Minibinder variants against an Oscillospiraceae Nudix hydrolase domain-containing protein

The target is a Nudix hydrolase domain-containing protein from Oscillospiraceae.

Target sequence: MELVDLYDENRIPLGRTAERHAPKGPGEYRLVVHVCAFDSRGRLLIQRRTEEKRVWPGRWDVSVGGGVDAGETSRQAAEREFLEELGYPLDLGNLRQSVTVNFDGGFDDFFIIQKDLNLSSLVLQKEEVAEVRYVTEAEAEAMAADGSFIPYPEGFLRFLFAMRNTFGFPTK

Starting binder sequence: MSADDSGPWTLTIREEPSADGRSRILVIELRRGRQVVRIRAAKDSSSLREAFEAALEMILNPDIPPRVEIRIGLDD

This is the structural model for those sequences.
Amino acid sequence: MELVDLYDENRIPLGRTAERHAPKGPGEYRLVVHVCAFDSRGRLLIQRRTEEKRVWPGRWDVSVGGGVDAGETSRQAAEREFLEELGYPLDLGNLRQSVTVNFDGGFDDFFIIQKDLNLSSLVLQKEEVAEVRYVTEAEAEAMAADGSFIPYPEGFLRFLFAMRNTFGFPTK
Amino acid sequence: MSADDSGPWTLTIREEPSADGRSRILVIELRRGRQVVRIRAAKDSSSLREAFEAALEMILNPDIPPRVEIRIGLDD
């Protein structure tokens, strides 16, 4: 049974859980994470969702994404999803999320990191990830323009590339 | 400048109802220490692009005021 923690609109824990796929109740919010891994050349690692995905099948997305399980922090979920989807044991240390997007269903925490990965050594989760590649900003924007990338708001991807080394407030 | 004032920016993106309640607007909020920049933008493509460009300009500018409010594409 996959459970998630519930939060109110101010991100205060409600002290109760729900099943991951249960309908959203009023005033109930969940946590989602995304990881944006940039290499030392400033390219973004992107993944293509499998054709079996219910939402955005076959579309490109940032490196990793998924829901936060009950009992985990967003950082722990980001590490878990990176391991599950790409087979890589990411250690985020004390990194905090760089961007939080509030959406109707909850809070989507983005972790922006620099990591030079050997893509041929990754082990992709066959149910979730069809392929991966590194892309430049120009390539990512072209994919957004032709509809092959998940439709993030206009300007958001460019902003992530521009600010890839600036975000993160260290925790002690 | 203290360590809190010299730390990296954090960013929150959310939606709010427009002033007349007829549409939704994008709000980008940047924080670093006590500094707050809030950008409110219409959700058309041009305004959204301008909003993220404004956010970038604020982050890269070393001499911004402690509180900044920016409105883009809003005529209410």

Nothing here has been assayed; all structures and effects on binding are a model's predictions.

Predicted binding after the binder change P8Y is on par with that of the starting design, which remains the incumbent, or best design so far. In a binder loop, P8 lies against target F167 and G168. The tyrosine keeps G168 and trades F167 for R96, while the binder shifts and its R14 leaves target N102. The gains and losses may simply cancel.

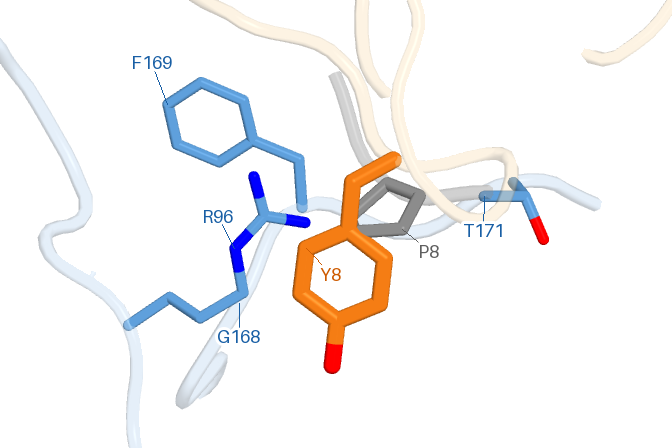
P8Y near target R96, G168 and F169, with the old binder laid onto the new pose; the old side chain is gray, the new one orange and target residues blue. The close-ups each come from a single predicted structure, whose polar contacts are dashed; the description keeps to bonds found in a majority of the models.

Per the model, binding after F52V moves sharply downward relative to the incumbent. F52, in the binder's second helix, rests on target G155, F156 and F159, and with valine there is no reliable placement of the binder. A short, branched side chain probably cannot cover this aromatic patch as the ring does.

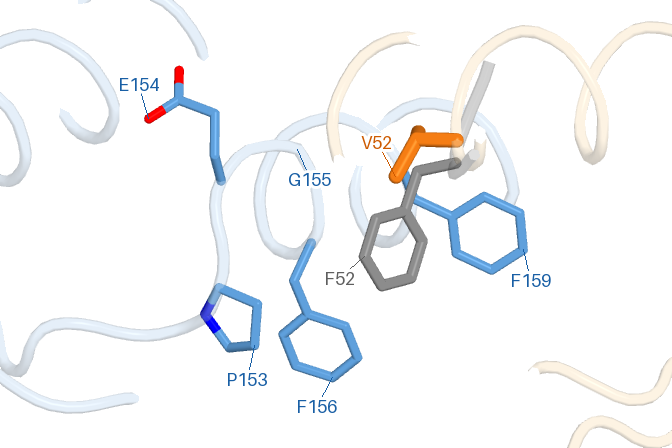
F52V laid onto the earlier pose, with target G155, F156 and F159.

G7F, compared with the incumbent, is expected to produce roughly equivalent binding. The binder's loop glycine has no steady partner, and the phenylalanine only grazes target R96 and T171, apparently burying too little surface to help. Binder R14 again loses target N102.

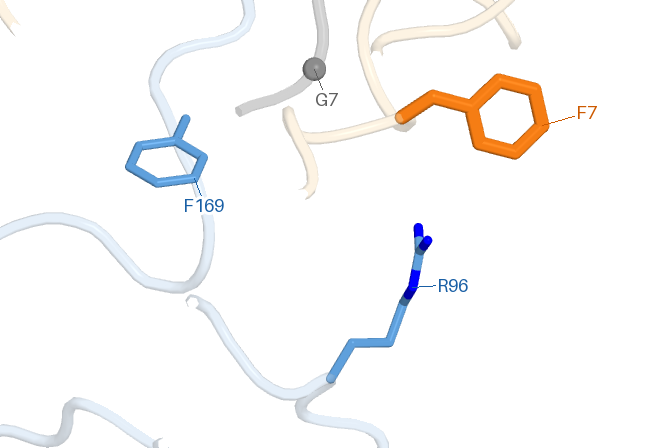
G7F with target R96 and F169.

Binding after F52R is predicted to be far worse than that of the incumbent. The model finds no convincing bound arrangement once the ring on target G155, F156 and F159 is replaced. Arginine has ample reach, but burying its charge against a largely nonpolar surface is likely to be costly.

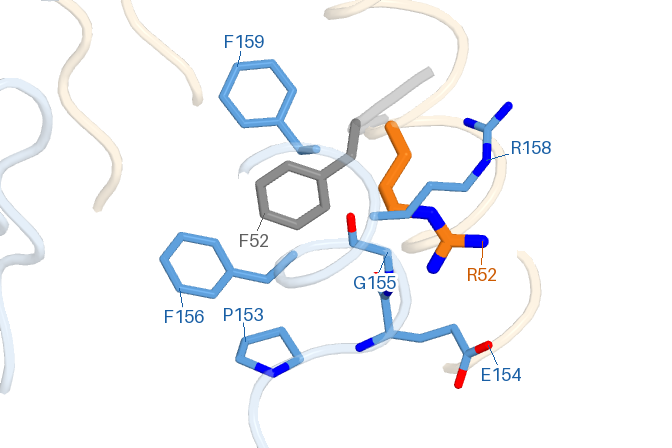
F52R laid onto the earlier pose, with target G155, F156, R158 and F159.

With I13T, modelled binding falls far below the incumbent's. I13, in the binder's first strand, sits against target V99, V101 and F156, while its backbone hydrogen-bonds to those of T100 and N102. The variant cannot be placed with confidence. Threonine could make the same backbone bonds, which suggests that the strand pairing also needs the larger, nonpolar side chain.

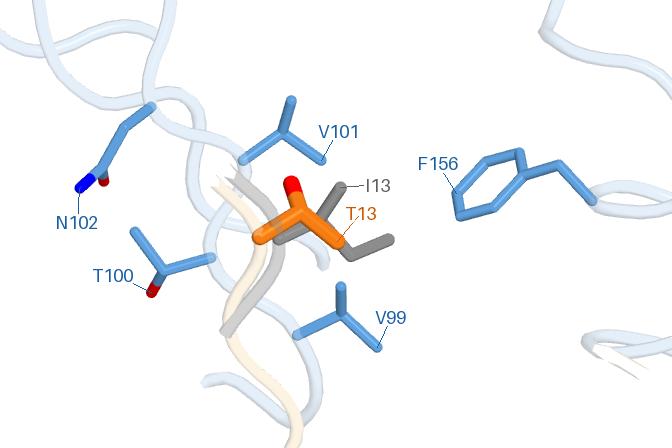
I13T laid onto the earlier pose, with target V99 to N102 and F156.

R49Y produces much looser computed binding than the incumbent shows. R49, in the binder's second helix, lies along target E154 and forms a salt bridge with it. Neutral tyrosine cannot supply that charge pairing, which may be why the variant has no dependable pose.

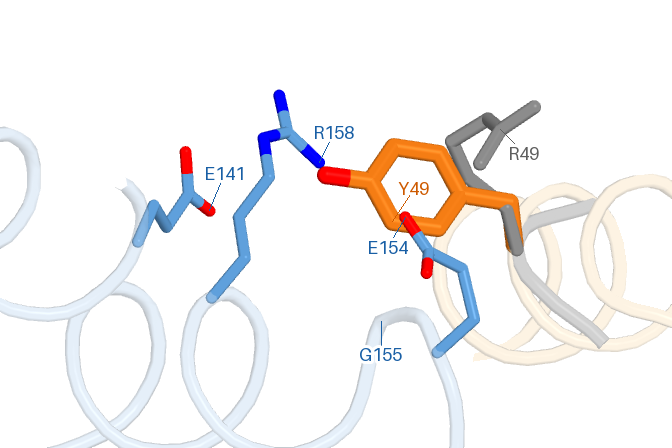
R49Y laid onto the earlier pose, with target E141, E154 and R158.

Predicted binding after R14Y is better than that of the incumbent, and the change is carried forward. At this position in the binder's first strand, arginine and tyrosine both lean on target N102. A flat, less flexible ring may settle more readily against the asparagine's amide, but the contacts alone do not explain the gain.

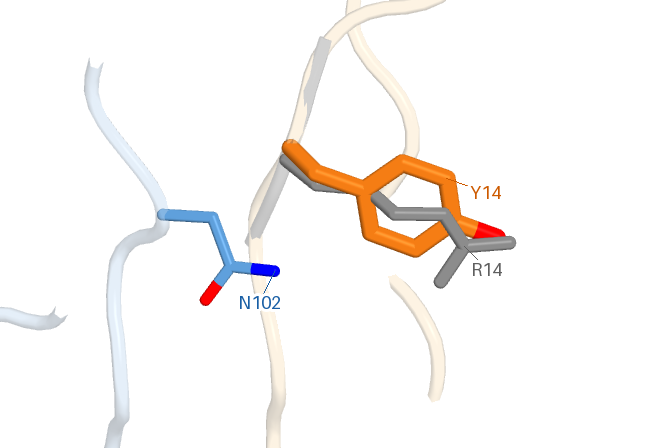
R14Y with target N102.

Per the model, L48I moves binding downward from the incumbent, which now carries R14Y. L48, in the binder's second helix, rests against target E154, whereas isoleucine only brushes P153 and E154. Binder I59 also loses target F167. Branching closer to the backbone seems to give a poorer fit despite the unchanged size.

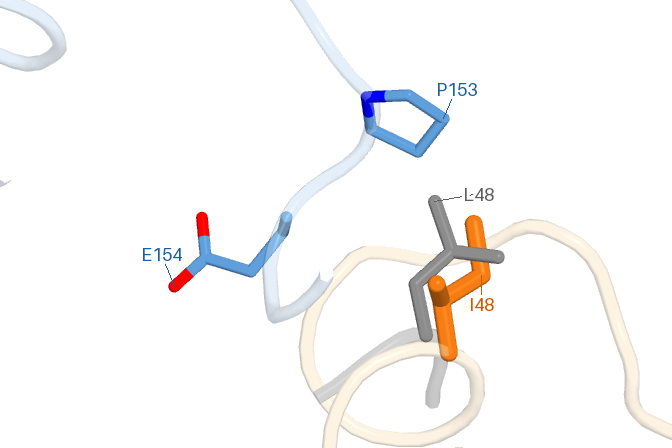
L48I with target P153 and E154.

T10Y is predicted to give looser binding than the incumbent. T10, in the binder's first strand, hardly reaches target R96 and S98, while the tyrosine lies against R96 and hydrogen-bonds to it. Binder I59, however, loses target F167, so the local gain may come at the expense of the fit elsewhere.

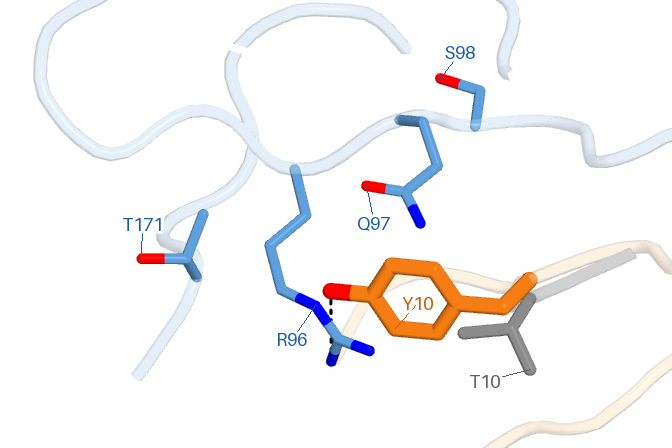
T10Y with target R96, Q97 and S98.

Computed binding after S45H is far worse than the incumbent's. S45, in the binder's second helix, touches target E154, and histidine keeps that contact and adds a hydrogen bond to the same residue. The contacts do not account for so large a loss.

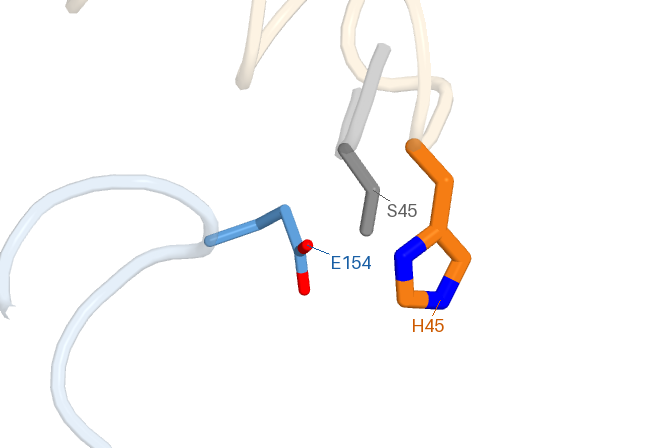
S45H with target E154.

After F52Y, predicted binding drops relative to the incumbent. The binder's ring still covers target G155, F156 and F159, but binder I59 comes away from F159. The added hydroxyl may be awkward to accommodate on this nonpolar patch, disturbing the packing further along the helix.

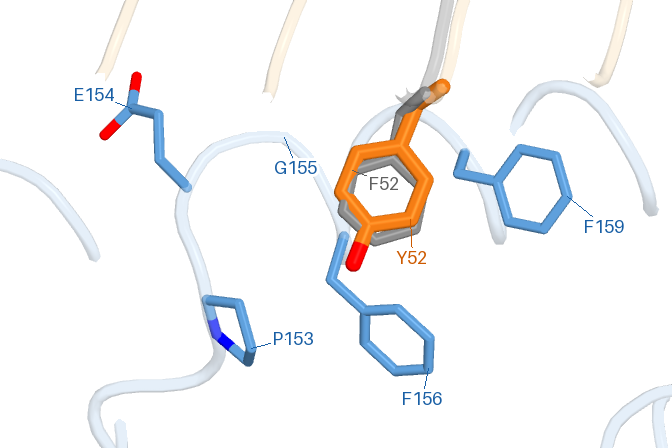
F52Y with target G155, F156 and F159.

Set against the incumbent, L48R yields much looser modelled binding. An arginine near target E154 could in principle form a salt bridge, but this one only skims the glutamate that the leucine rested on, and binder I59 loses target F167. As with isoleucine here, the loss of leucine's close fit is a plausible cause.

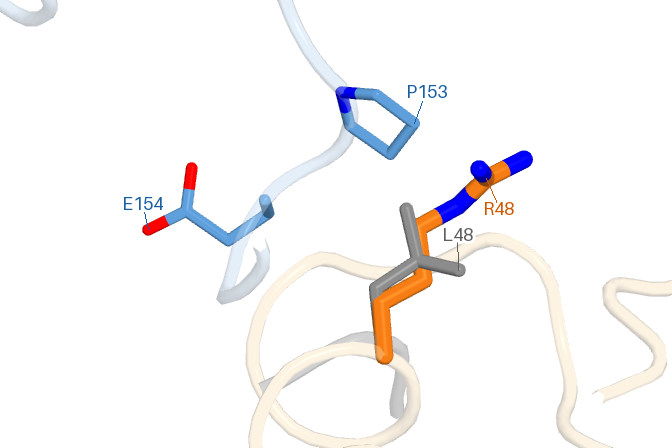
L48R with target P153 and E154.

Binding after L56A is predicted to be far better than that of the incumbent, so R14Y/L56A takes over. In the binder's second helix, alanine meets the same target residues as leucine did, F159, A162 and M163, but the binder settles differently. Its P8 gains target R96 and Q97, and its W9 forms a backbone hydrogen bond with target T100. Binder L11 and I13 leave target V99, and I13 gives up its backbone bond to T100. The smaller side chain probably lets the helix sit closer and the first strand pair in a new register, meaning that different residues face each other across the strands.

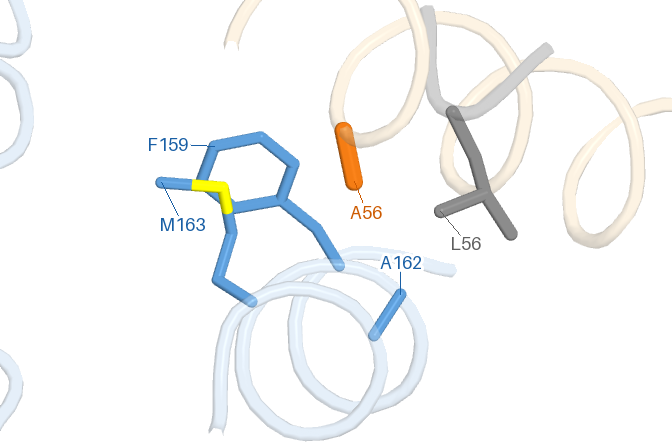
L56A with target F159, A162 and M163.

Per the model, F52V sends binding steeply downward from this new incumbent. Binder F52 now spans target E154, G155, F156 and F159, and valine again leaves the complex without a trustworthy arrangement. The shifted pose appears to depend on the ring too.

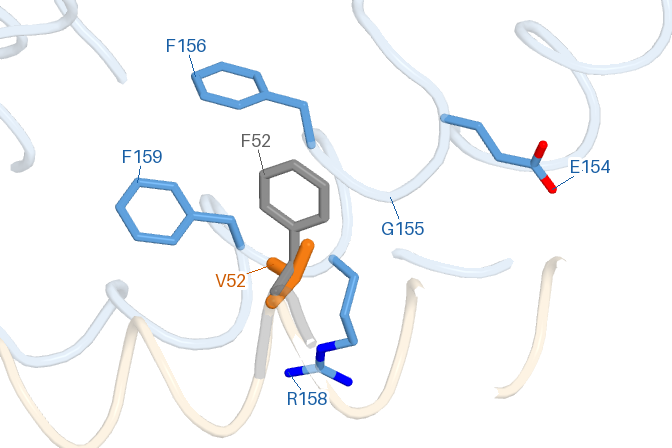
F52V laid onto the earlier pose, with target E154, G155, F156 and F159.

A56T, compared with the incumbent, produces far looser predicted binding. Where alanine touches target F159, A162 and M163, threonine keeps only A162. The binder slips back toward its former register: its L11 pairs with the backbone of target S98, and its L11 and I13 return to target V99. Binder P8 loses target R96 and Q97, and binder W9 its bond to T100. Together with leucine, this suggests that the favored pose has room only for a very small side chain here.

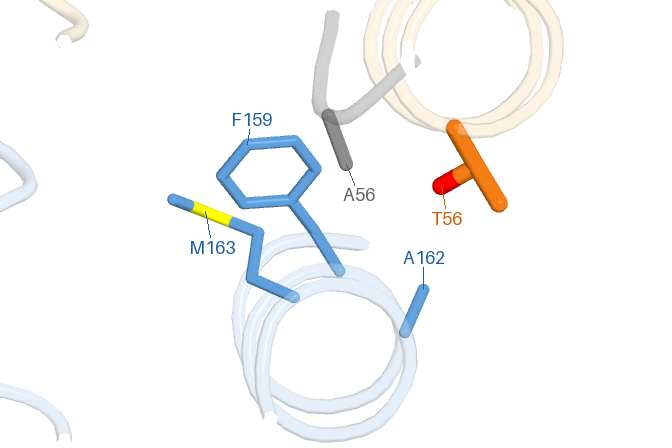
A56T with target F159, A162 and M163.

Modelled binding after F52Y, this time on R14Y/L56A, is far worse than the incumbent's. The tyrosine stays on target G155, F156 and F159 and hydrogen-bonds to the backbone of E154. Although binder L11 gains target V99, binder S45 loses its hydrogen bond to target E154, and binder P8 and E53 lose target R96 and R158, respectively. Again, accommodating the hydroxyl seems to cost contacts elsewhere.

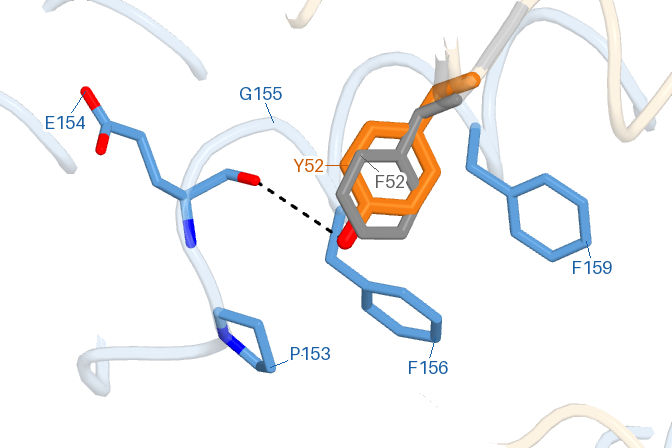
F52Y with target E154, G155, F156 and F159.

With W9S, computed binding moves downward from the incumbent. The binder's loop residue W9 pairs with the backbone of target T100, whereas serine makes a backbone hydrogen bond to R96 and touches F169. In the shifted pose, binder L11 and I13 regain target V99, and L11 reaches F169. Binder L11 and T12 lose their hydrogen bonds to target N102, and binder P8 leaves Q97. Tryptophan may therefore help hold the register, even though its own contact is through the backbone.

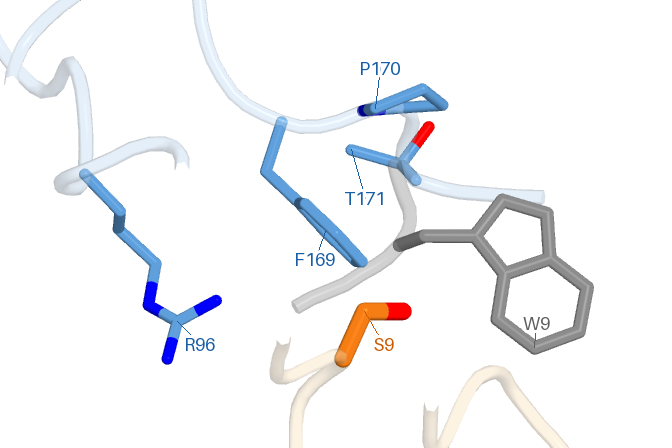
W9S with target R96 and F169, the old binder laid onto the new pose.

The best design overall is R14Y/L56A, which has a confidently modelled interface and is predicted to bind far better than the start.

Final binder sequence: MSADDSGPWTLTIYEEPSADGRSRILVIELRRGRQVVRIRAAKDSSSLREAFEAAAEMILNPDIPPRVEIRIGLDD

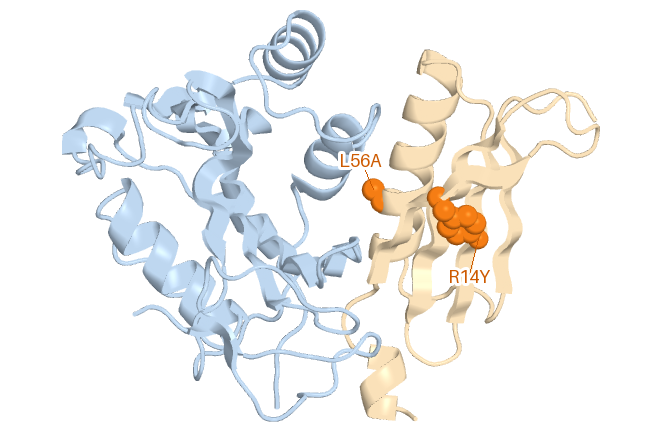
The whole final complex, with the target pale blue, the binder pale orange and the R14Y/L56A side chains as orange spheres.

The predictions favor a binder that lays a helix across the target's nonpolar patch at F156, F159, A162 and M163. Binder position 52 does best with phenylalanine, ahead of valine, arginine and even tyrosine. Position 56 does best with alanine, ahead of the bulkier leucine and threonine. Nonpolar A55, I59 and L60 complete this face of the binder, though no variant tests them. Around target E154, the model prefers a small serine at binder position 45 and leucine at 48. Arginine is preferred to tyrosine at 49, where its salt bridge is to target E154 at the start and E137 in the final pose.

The predictions also favor a binder strand paired with target T100 and N102, held in the final design by the backbones of binder W9 and L11 and a hydrogen bond from T12. Tryptophan is preferred to serine at position 9. Nonpolar isoleucine at 13 and tyrosine at 14 are favored as well, though both are compared only before the register shifts. Aromatic residues at binder positions 7 and 8 bring no predicted gain. The changes to avoid are those that put polar groups on the nonpolar patch or crowd position 56, along with larger side chains at 10, 45 and 52 that add a hydrogen bond yet lower predicted binding.